Researcher: The target is an acyltransferase from Lachnospiraceae: MSEYLIKIINRVIGILKILCWKILYGSRFHSGKMTFFYPGCHLMIEKTGSINIGDNCFFNRDCSMTSLGEINIGNDCIFGENVKIYDHNHRTDATKGPFRKQGYVIGRVEIGSNVWIGSDVLILPNIRIGDNVIIAAGAIVTKDIPDNVTYIQKRNSVEVPNGK

The starting design is a 63-residue minibinder: SDDEEDEERVMEAMLKVIERSLKNANKKQVEEFLEQMKEHLPSDNPGVKKLMKAVEKMAEKKD

In silico complex, binder last:
Amino acid sequence: MSEYLIKIINRVIGILKILCWKILYGSRFHSGKMTFFYPGCHLMIEKTGSINIGDNCFFNRDCSMTSLGEINIGNDCIFGENVKIYDHNHRTDATKGPFRKQGYVIGRVEIGSNVWIGSDVLILPNIRIGDNVIIAAGAIVTKDIPDNVTYIQKRNSVEVPNGK
Amino acid sequence: SDDEEDEERVMEAMLKVIERSLKNANKKQVEEFLEQMKEHLPSDNPGVKKLMKAVEKMAEKKD
Repeated sequence: MSEYLIKIINRVIGILKILCWKILYGSRFHSGKMTFFYPGCHLMIEKTGSINIGDNCFFNRDCSMTSLGEINIGNDCIFGENVKIYDHNHRTDATKGPFRKQGYVIGRVEIGSNVWIGSDVLILPNIRIGDNVIIAAGAIVTKDIPDNVTYIQKRNSVEVPNGK
Repeated sequence: SDDEEDEERVMEAMLKVIERSLKNANKKQVEEFLEQMKEHLPSDNPGVKKLMKAVEKMAEKKD
């Protein structure tokens, strides 16, 4: 099977996914013109949530978004593989019983236009990312990112000899 | 050739999936699906042209 044919198949699947999400979520989901999702993307919008995506955005394989509040994405954005976006957290008061029964803290996520988010990036609740931003792969975004920057989350590493 | 036969079989299988997925869709939903096909699929591919024509006919049969 040619690579060209595989691309056609993936596009049909992506178009069907957008159709299904529009049917399932109604006005809680918006996706603009030329916006597309590769296979494996998962999108869930709870009763209180909404996801709004502008025009000409591309989501590579296995991206995931779950909304209880609001996720807004502008135009001309590119998302690498396995990007995750959440606008909520579980409550974590250890004095009030099991975490899964405590409910959620609901926030929002705002992403501007012309944003390139690298693979394996996690975007946490209450984050605003500006316009013309590049986020290097593997970042865990815990603070707002201003317009016109490349955000790189540097790592330190060590080598430890075996047998110590 | 075997490659051409395989492409034809895949296009036929895709059409069956599309037909099943759109079986209970209303006219507006089918027309939106067709517009997205036009946006994302290569319009000069003979198999894609056949898929689009089939979806057009499905839309015409809806309310």

Where do they meet?

Modeller: Mostly along a greasy helical stretch near the target's N-terminus. The binder's first helix covers target L5, I8, I9 and V12. Its second helix lies against target I15, L16, L19, K22 and I23 and reaches M34 and F36 in a target loop. The binder loop that follows meets target Y4, I8, R11 and V12. All structures and effects on binding here are a model's predictions, plausible guesses rather than measurements.

Researcher: With that design as the parent, what do V10K, M11I, E32Q and Q36W do together?

Modeller: The mutant ranks worse. In the parent, binder V10 rests against target L5 and I9, M11 against I8, and Q36 against I15, while E32 forms a salt bridge with target K22. The swaps put a charge beside hydrocarbon, remove the bridge's negative partner and add a bulky ring. Any of these could matter, but the mutant has no reliable placement to inspect.

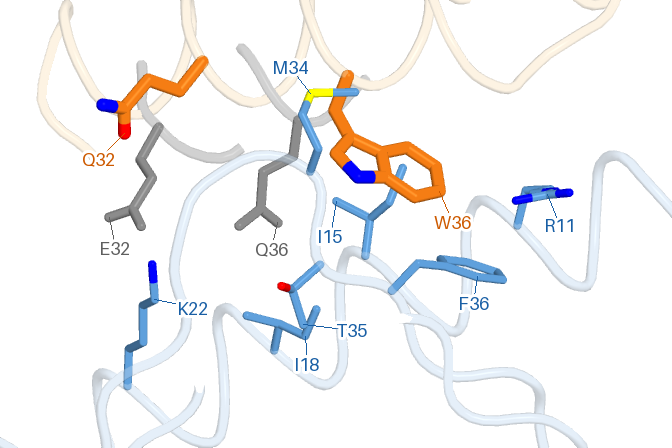
Binder swaps Q36W and E32Q near target I15, I18 and K22, with old side chains gray, new ones orange and target residues blue. These views use one predicted model apiece and draw its polar contacts as dashes; the description keeps to bonds found in a majority of the models.

Researcher: What about E32P alone?

Modeller: Predicted binding is essentially unchanged. Proline gives up the salt bridge to target K22 and makes no lasting contact, while binder M37 picks up target I15. Proline also tends to disturb helices, so the tie suggests that the bridge contributes little. The parent stays.

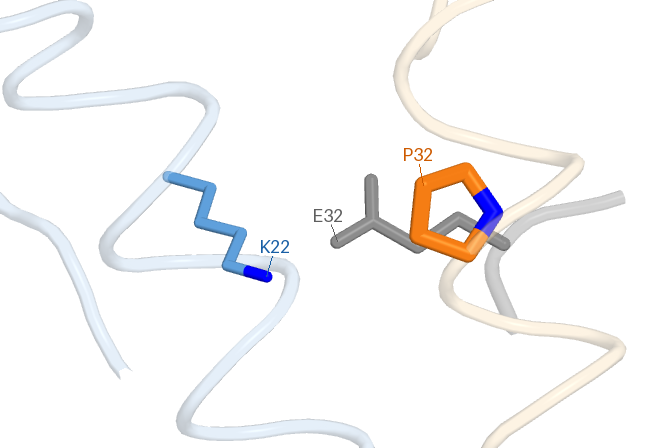
Binder swap E32P beside target K22.

Researcher: And E7V, Q29I, M37Y and H40Q?

Modeller: That set is disfavored by the calculation. In the parent, binder E7 touches target L5, Q29 touches I23, and M37 grazes I15. Binder H40 sits among target I15, M34 and F36, with a backbone hydrogen bond to R11. Glutamine would take a flat ring out of that nonpolar nook, which is one possible cause, but the mutant's position is too uncertain to tell.

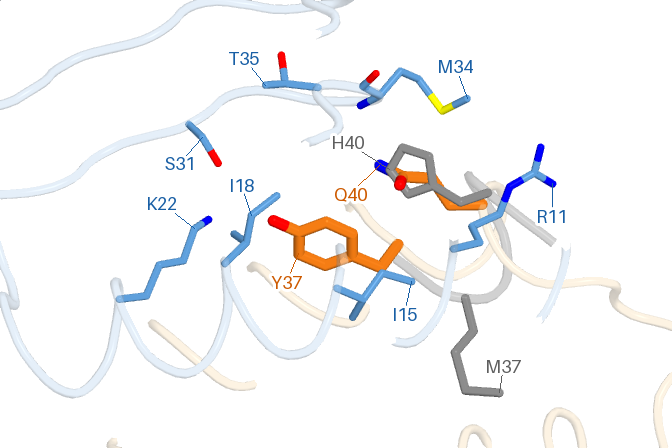
Binder swaps H40Q and M37Y, with target R11, I15, K22 and M34 among the residues drawn.

Researcher: How does I18V with Q29E, F33Y and L41Q compare?

Modeller: It scores below the parent. Binder F33 normally lies against target I15, L16 and L19, and L41 against R11 and V12. Both swaps bring polar groups to largely nonpolar surfaces, where burying them could be costly. Binder I18 also shrinks beside target V12, and Q29 gains a charge beside I23. With no trustworthy complex, the blame cannot be divided.

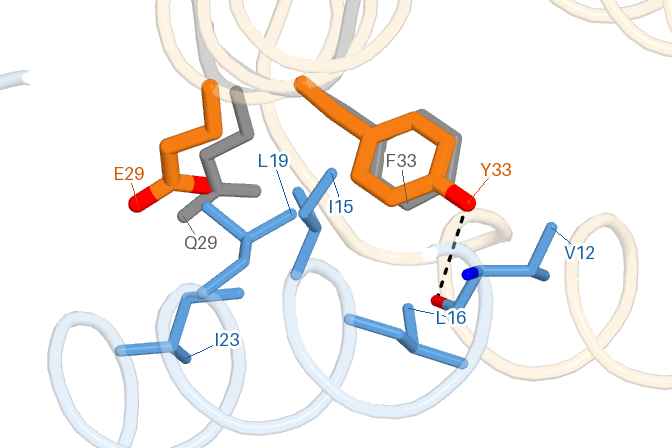
Binder swaps F33Y and Q29E near target I15, L16, L19 and I23.

Researcher: Suppose F33Y and Q36W go with I18M and M37I.

Modeller: Predicted binding is reduced, and the model cannot place the binder with any certainty. Three of these positions border target I15 in the parent, so enlarging two and branching the third may crowd it. F33Y and Q36W have each appeared in another weaker mutant, which makes them suspects, though neither is seen alone.

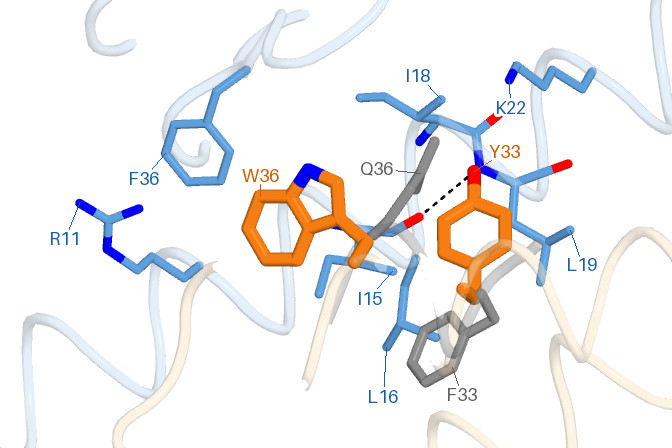
Binder swaps F33Y and Q36W around target I15, L16, I18 and L19.

Researcher: What does M14L do?

Modeller: It is favored by the calculation and becomes the new parent. Binder L14 touches target I9 and V12, just as methionine does, and binder V10 loses its contact with target L5, so the contacts alone don't explain the gain. Leucine suits a helix and is less flexible than methionine, so it may fill the same space with less freedom to lose.

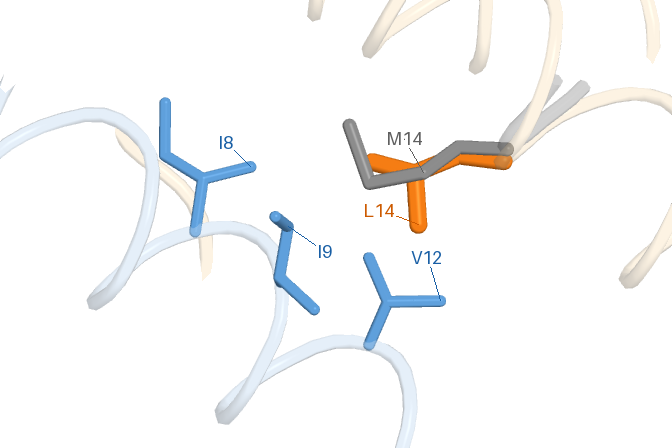
Binder swap M14L beside target I8, I9 and V12.

Researcher: On that parent, what about I18V, Q36E, E39Y and L41F?

Modeller: The mutant ranks about level. Binder F41 adds target I8 to leucine's contacts with R11 and V12, but neighboring P42 lets go of target Y4 and I8. Binder Y39 stays against target K33 and M34 but loses the hydrogen bond to the M34 backbone. Binder E36 keeps target I15, and V18 only brushes V12 and L16. Binder V10 and M11 gain target L5, and L22 gains L16. Gains and losses may cancel, and none of these swaps is kept.

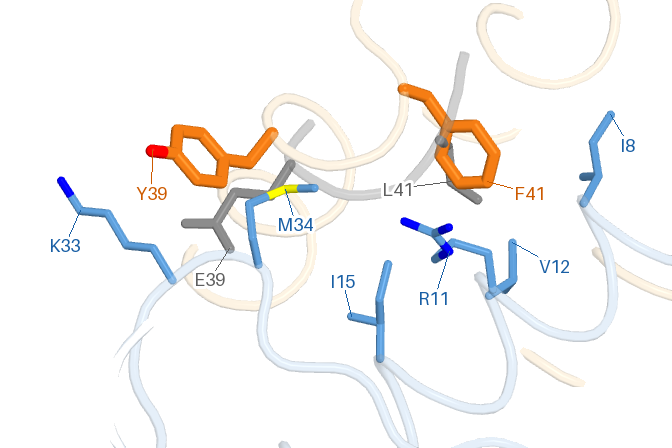
Binder swaps L41F and E39Y near target I8, R11, V12, K33 and M34.

Researcher: And E7Q by itself?

Modeller: Predicted binding holds about steady, so the parent remains. Binder Q7 lies against target L5 as glutamate does. The two side chains have the same short hydrocarbon stem, which probably matters more to a leucine than the charge at the tip.

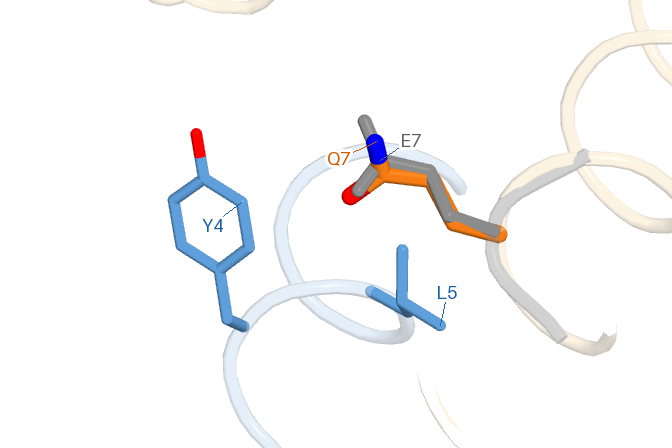
Binder swap E7Q near target Y4 and L5.

Researcher: What happens with F33L?

Modeller: It scores on a par with the parent and is not adopted. Binder F33 touches target I15 and L16 in this parent, and leucine covers both plus L19. This aliphatic patch apparently has no need of an aromatic ring.

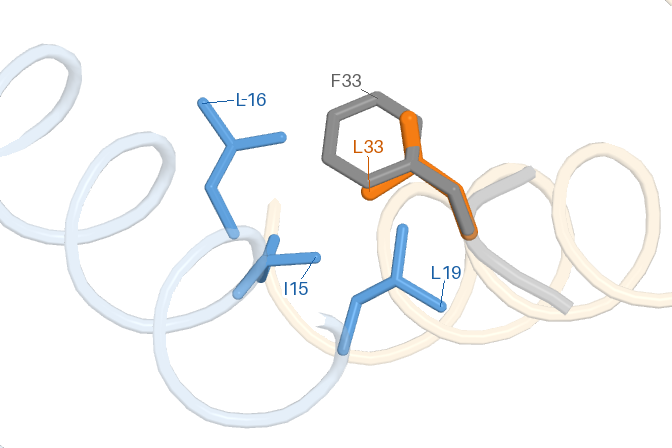
Binder swap F33L facing target I15, L16 and L19.

Researcher: And S43M, in the binder's loop?

Modeller: The calculation is indifferent. Neither serine nor methionine holds a contact with the target, although binder V10 regains target L5. A greasier side chain presumably offers little without a surface to cover. The parent is unchanged.

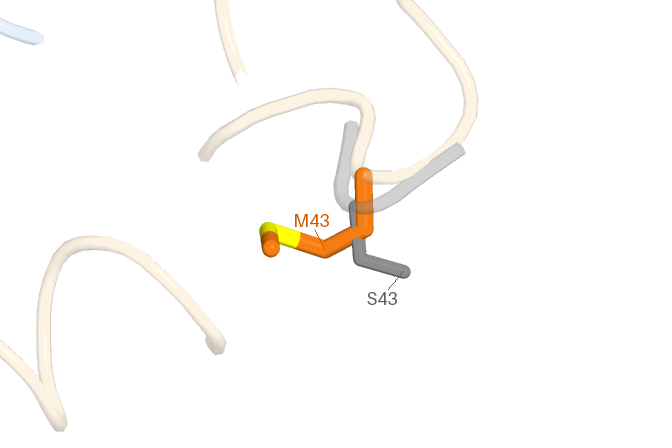
Binder swap S43M, with no target residue near enough to draw.

Researcher: Take M11L, I18L, Q36Y and L41Y together.

Modeller: That mutant is far inferior by the score, with no dependable binding geometry. The leucines reshape binder side chains that meet target I8 and V12, and the tyrosines add bulk beside target I15 and R11. Phenylalanine at binder position 41 appears in a level mutant, so a ring can fit there. Tyrosine's hydroxyl or the large ring at 36 may be the trouble, but neither is isolated.

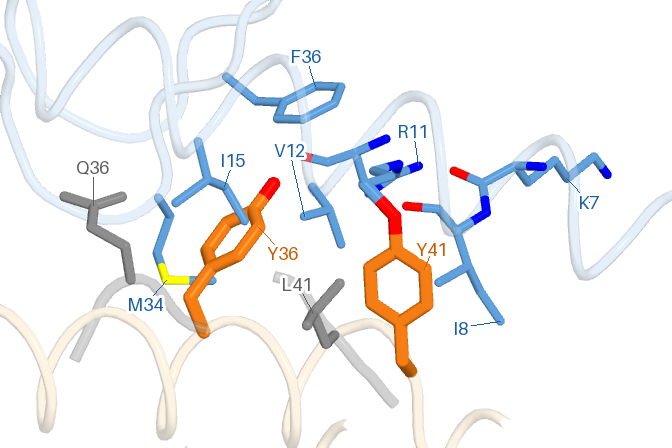
Binder swaps L41Y and Q36Y near target I8, R11, V12, I15 and F36.

Researcher: What about I18V, Q36M, E39Q and H40F?

Modeller: Predicted binding is improved, and all four swaps pass into the new parent. Binder M36 keeps target I15 and extends to target I18. Binder F40 occupies histidine's place among target I15, M34 and F36, retaining the backbone hydrogen bond to R11 but losing one to the T35 backbone. Binder Q39 preserves the hydrogen bond to the target M34 backbone while leaving K33, and V18 only skims target V12 and L16. Elsewhere, binder V10 and M11 gain target L5, and N45 loses a hydrogen bond to Y4. Better nonpolar coverage around target I15 is a plausible reason, though the credit belongs to the set.

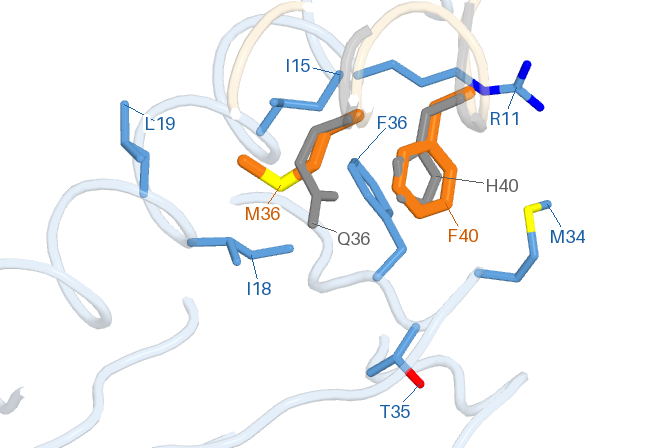
Binder swaps H40F and Q36M among target R11, I15, I18, M34 and F36.

Researcher: From there, how do L22A, F33L, N45D and L51M fare?

Modeller: The mutant scores above the parent and replaces it. Binder D45 forms a hydrogen bond with target Y4, which asparagine only grazes in this parent, and a carboxylate is a good acceptor for a tyrosine hydroxyl. Binder L33 keeps target L19 but gives up I15 and L16, which binder L41 and V18 respectively pick up. Binder A22 and M51 remain marginal, near target L19 and V12, and V48 loses target I8. Since F33L alone is neutral in the earlier parent, the gain may come from the other swaps or from the combination.

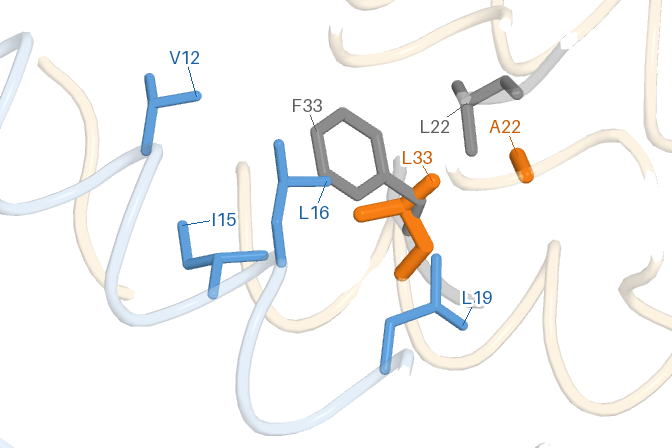
Binder swaps F33L and L22A near target V12, I15, L16 and L19.

Researcher: Does E4K change anything?

Modeller: It ranks about the same and is left out. Binder position 4 has no persistent target contact with either charge, which probably explains why the reversal goes unnoticed.

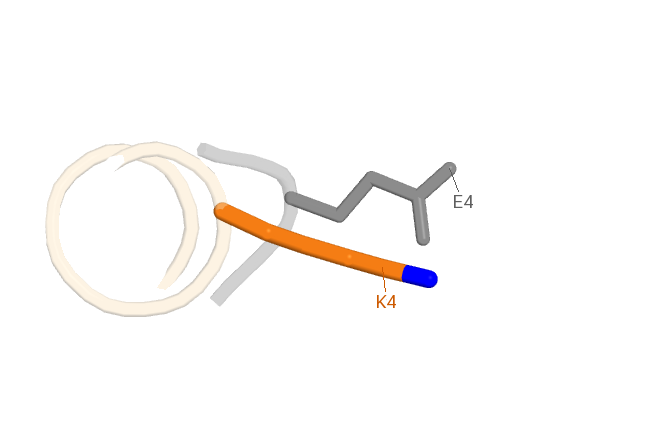
Binder swap E4K, with no target residue within drawing range.

Researcher: And E7K, V10M, N24H and E32R?

Modeller: They are strongly disfavored by the calculation, and no convincing complex emerges. In the parent, binder E7 and V10 cover target L5, V10 also meets I9, and N24 just reaches I23. Arginine at binder position 32 would face target K22 with a like charge. Repulsion could cost more than simply losing the bridge, which E32P tolerates, but the other swaps may equally be responsible.

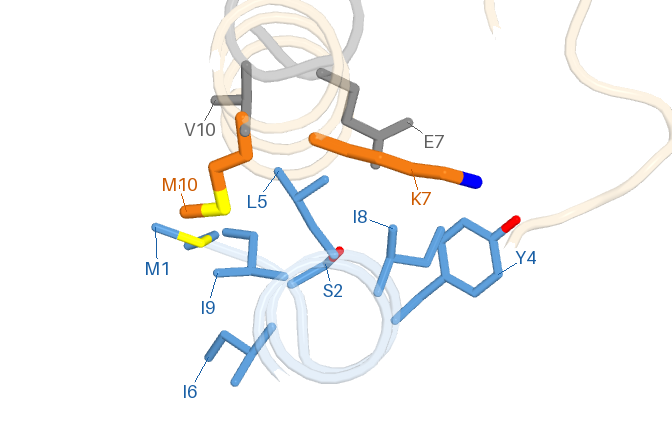
Binder swaps V10M and E7K near target Y4, L5, I8 and I9, with the mutant laid onto the parent's pose.

Researcher: What about A25E, Q29V, F40V and M51E?

Modeller: The mutant ranks far worse, and the binder sits differently. Binder V40 makes no stable contact, whereas phenylalanine nestles among target I15, M34 and F36. Binder E25 leaves target I23 for L19 and a salt bridge with K22, and V29 leaves I23 to brush L19. Binder E51 moves from near target V12 to I13 and P39, with a salt bridge to K17 and a hydrogen bond to the G40 backbone. Losing the ring and adding charges near nonpolar surface may unseat the original arrangement, and the new polar contacts do not make up for it.

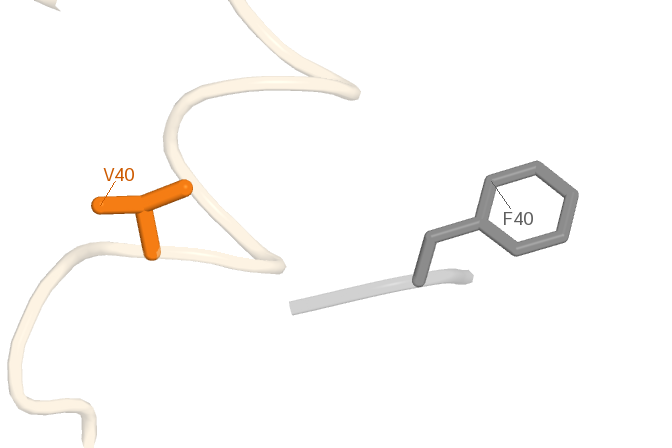
Binder swap F40V, with the parent laid onto the mutant's pose and no target residue close enough to draw.

Researcher: Which design comes out best overall?

Modeller: The one carrying M14L, I18V, L22A, F33L, Q36M, E39Q, H40F, N45D and L51M. It ranks far better than the start, with a confidently predicted interface.

Its sequence is: SDDEEDEERVMEALLKVVERSAKNANKKQVEELLEMMKQFLPSDDPGVKKMMKAVEKMAEKKD

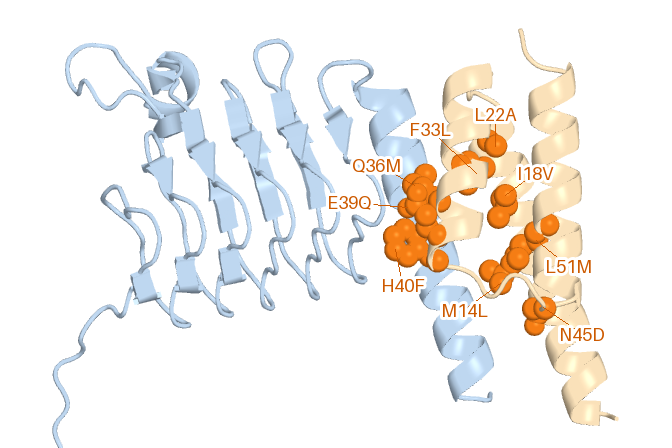
The whole final complex, with the target pale blue, the binder pale orange and side chains that differ from the start as orange spheres.

Researcher: So what does this target want from a binder?

Modeller: The predictions favor continuous nonpolar cover along its helical face. Binder V10, M11 and L14 cover target L5, I8, I9 and V12, and leucine over methionine at 14 is the one gain traced to a single swap. Binder V18 meets target L16, and either leucine or phenylalanine serves at 33. Around target I15, the favored combination is a flexible methionine at binder position 36, a phenylalanine at 40 that also reaches target M34 and F36, and a leucine at 41.

At the edges, the best design has hydrogen bonds from binder Q39 to the target M34 backbone and from D45 to target Y4. The salt bridge from binder E32 to target K22 looks dispensable, and single swaps at binder positions 4, 7 and 43 change little.

The calculation disfavors mutants with large aromatics at binder position 36, tyrosine at 33, polar groups at 41, glutamine or valine at 40, or arginine facing target K22. All of those come with other swaps, so they are cautions rather than established causes.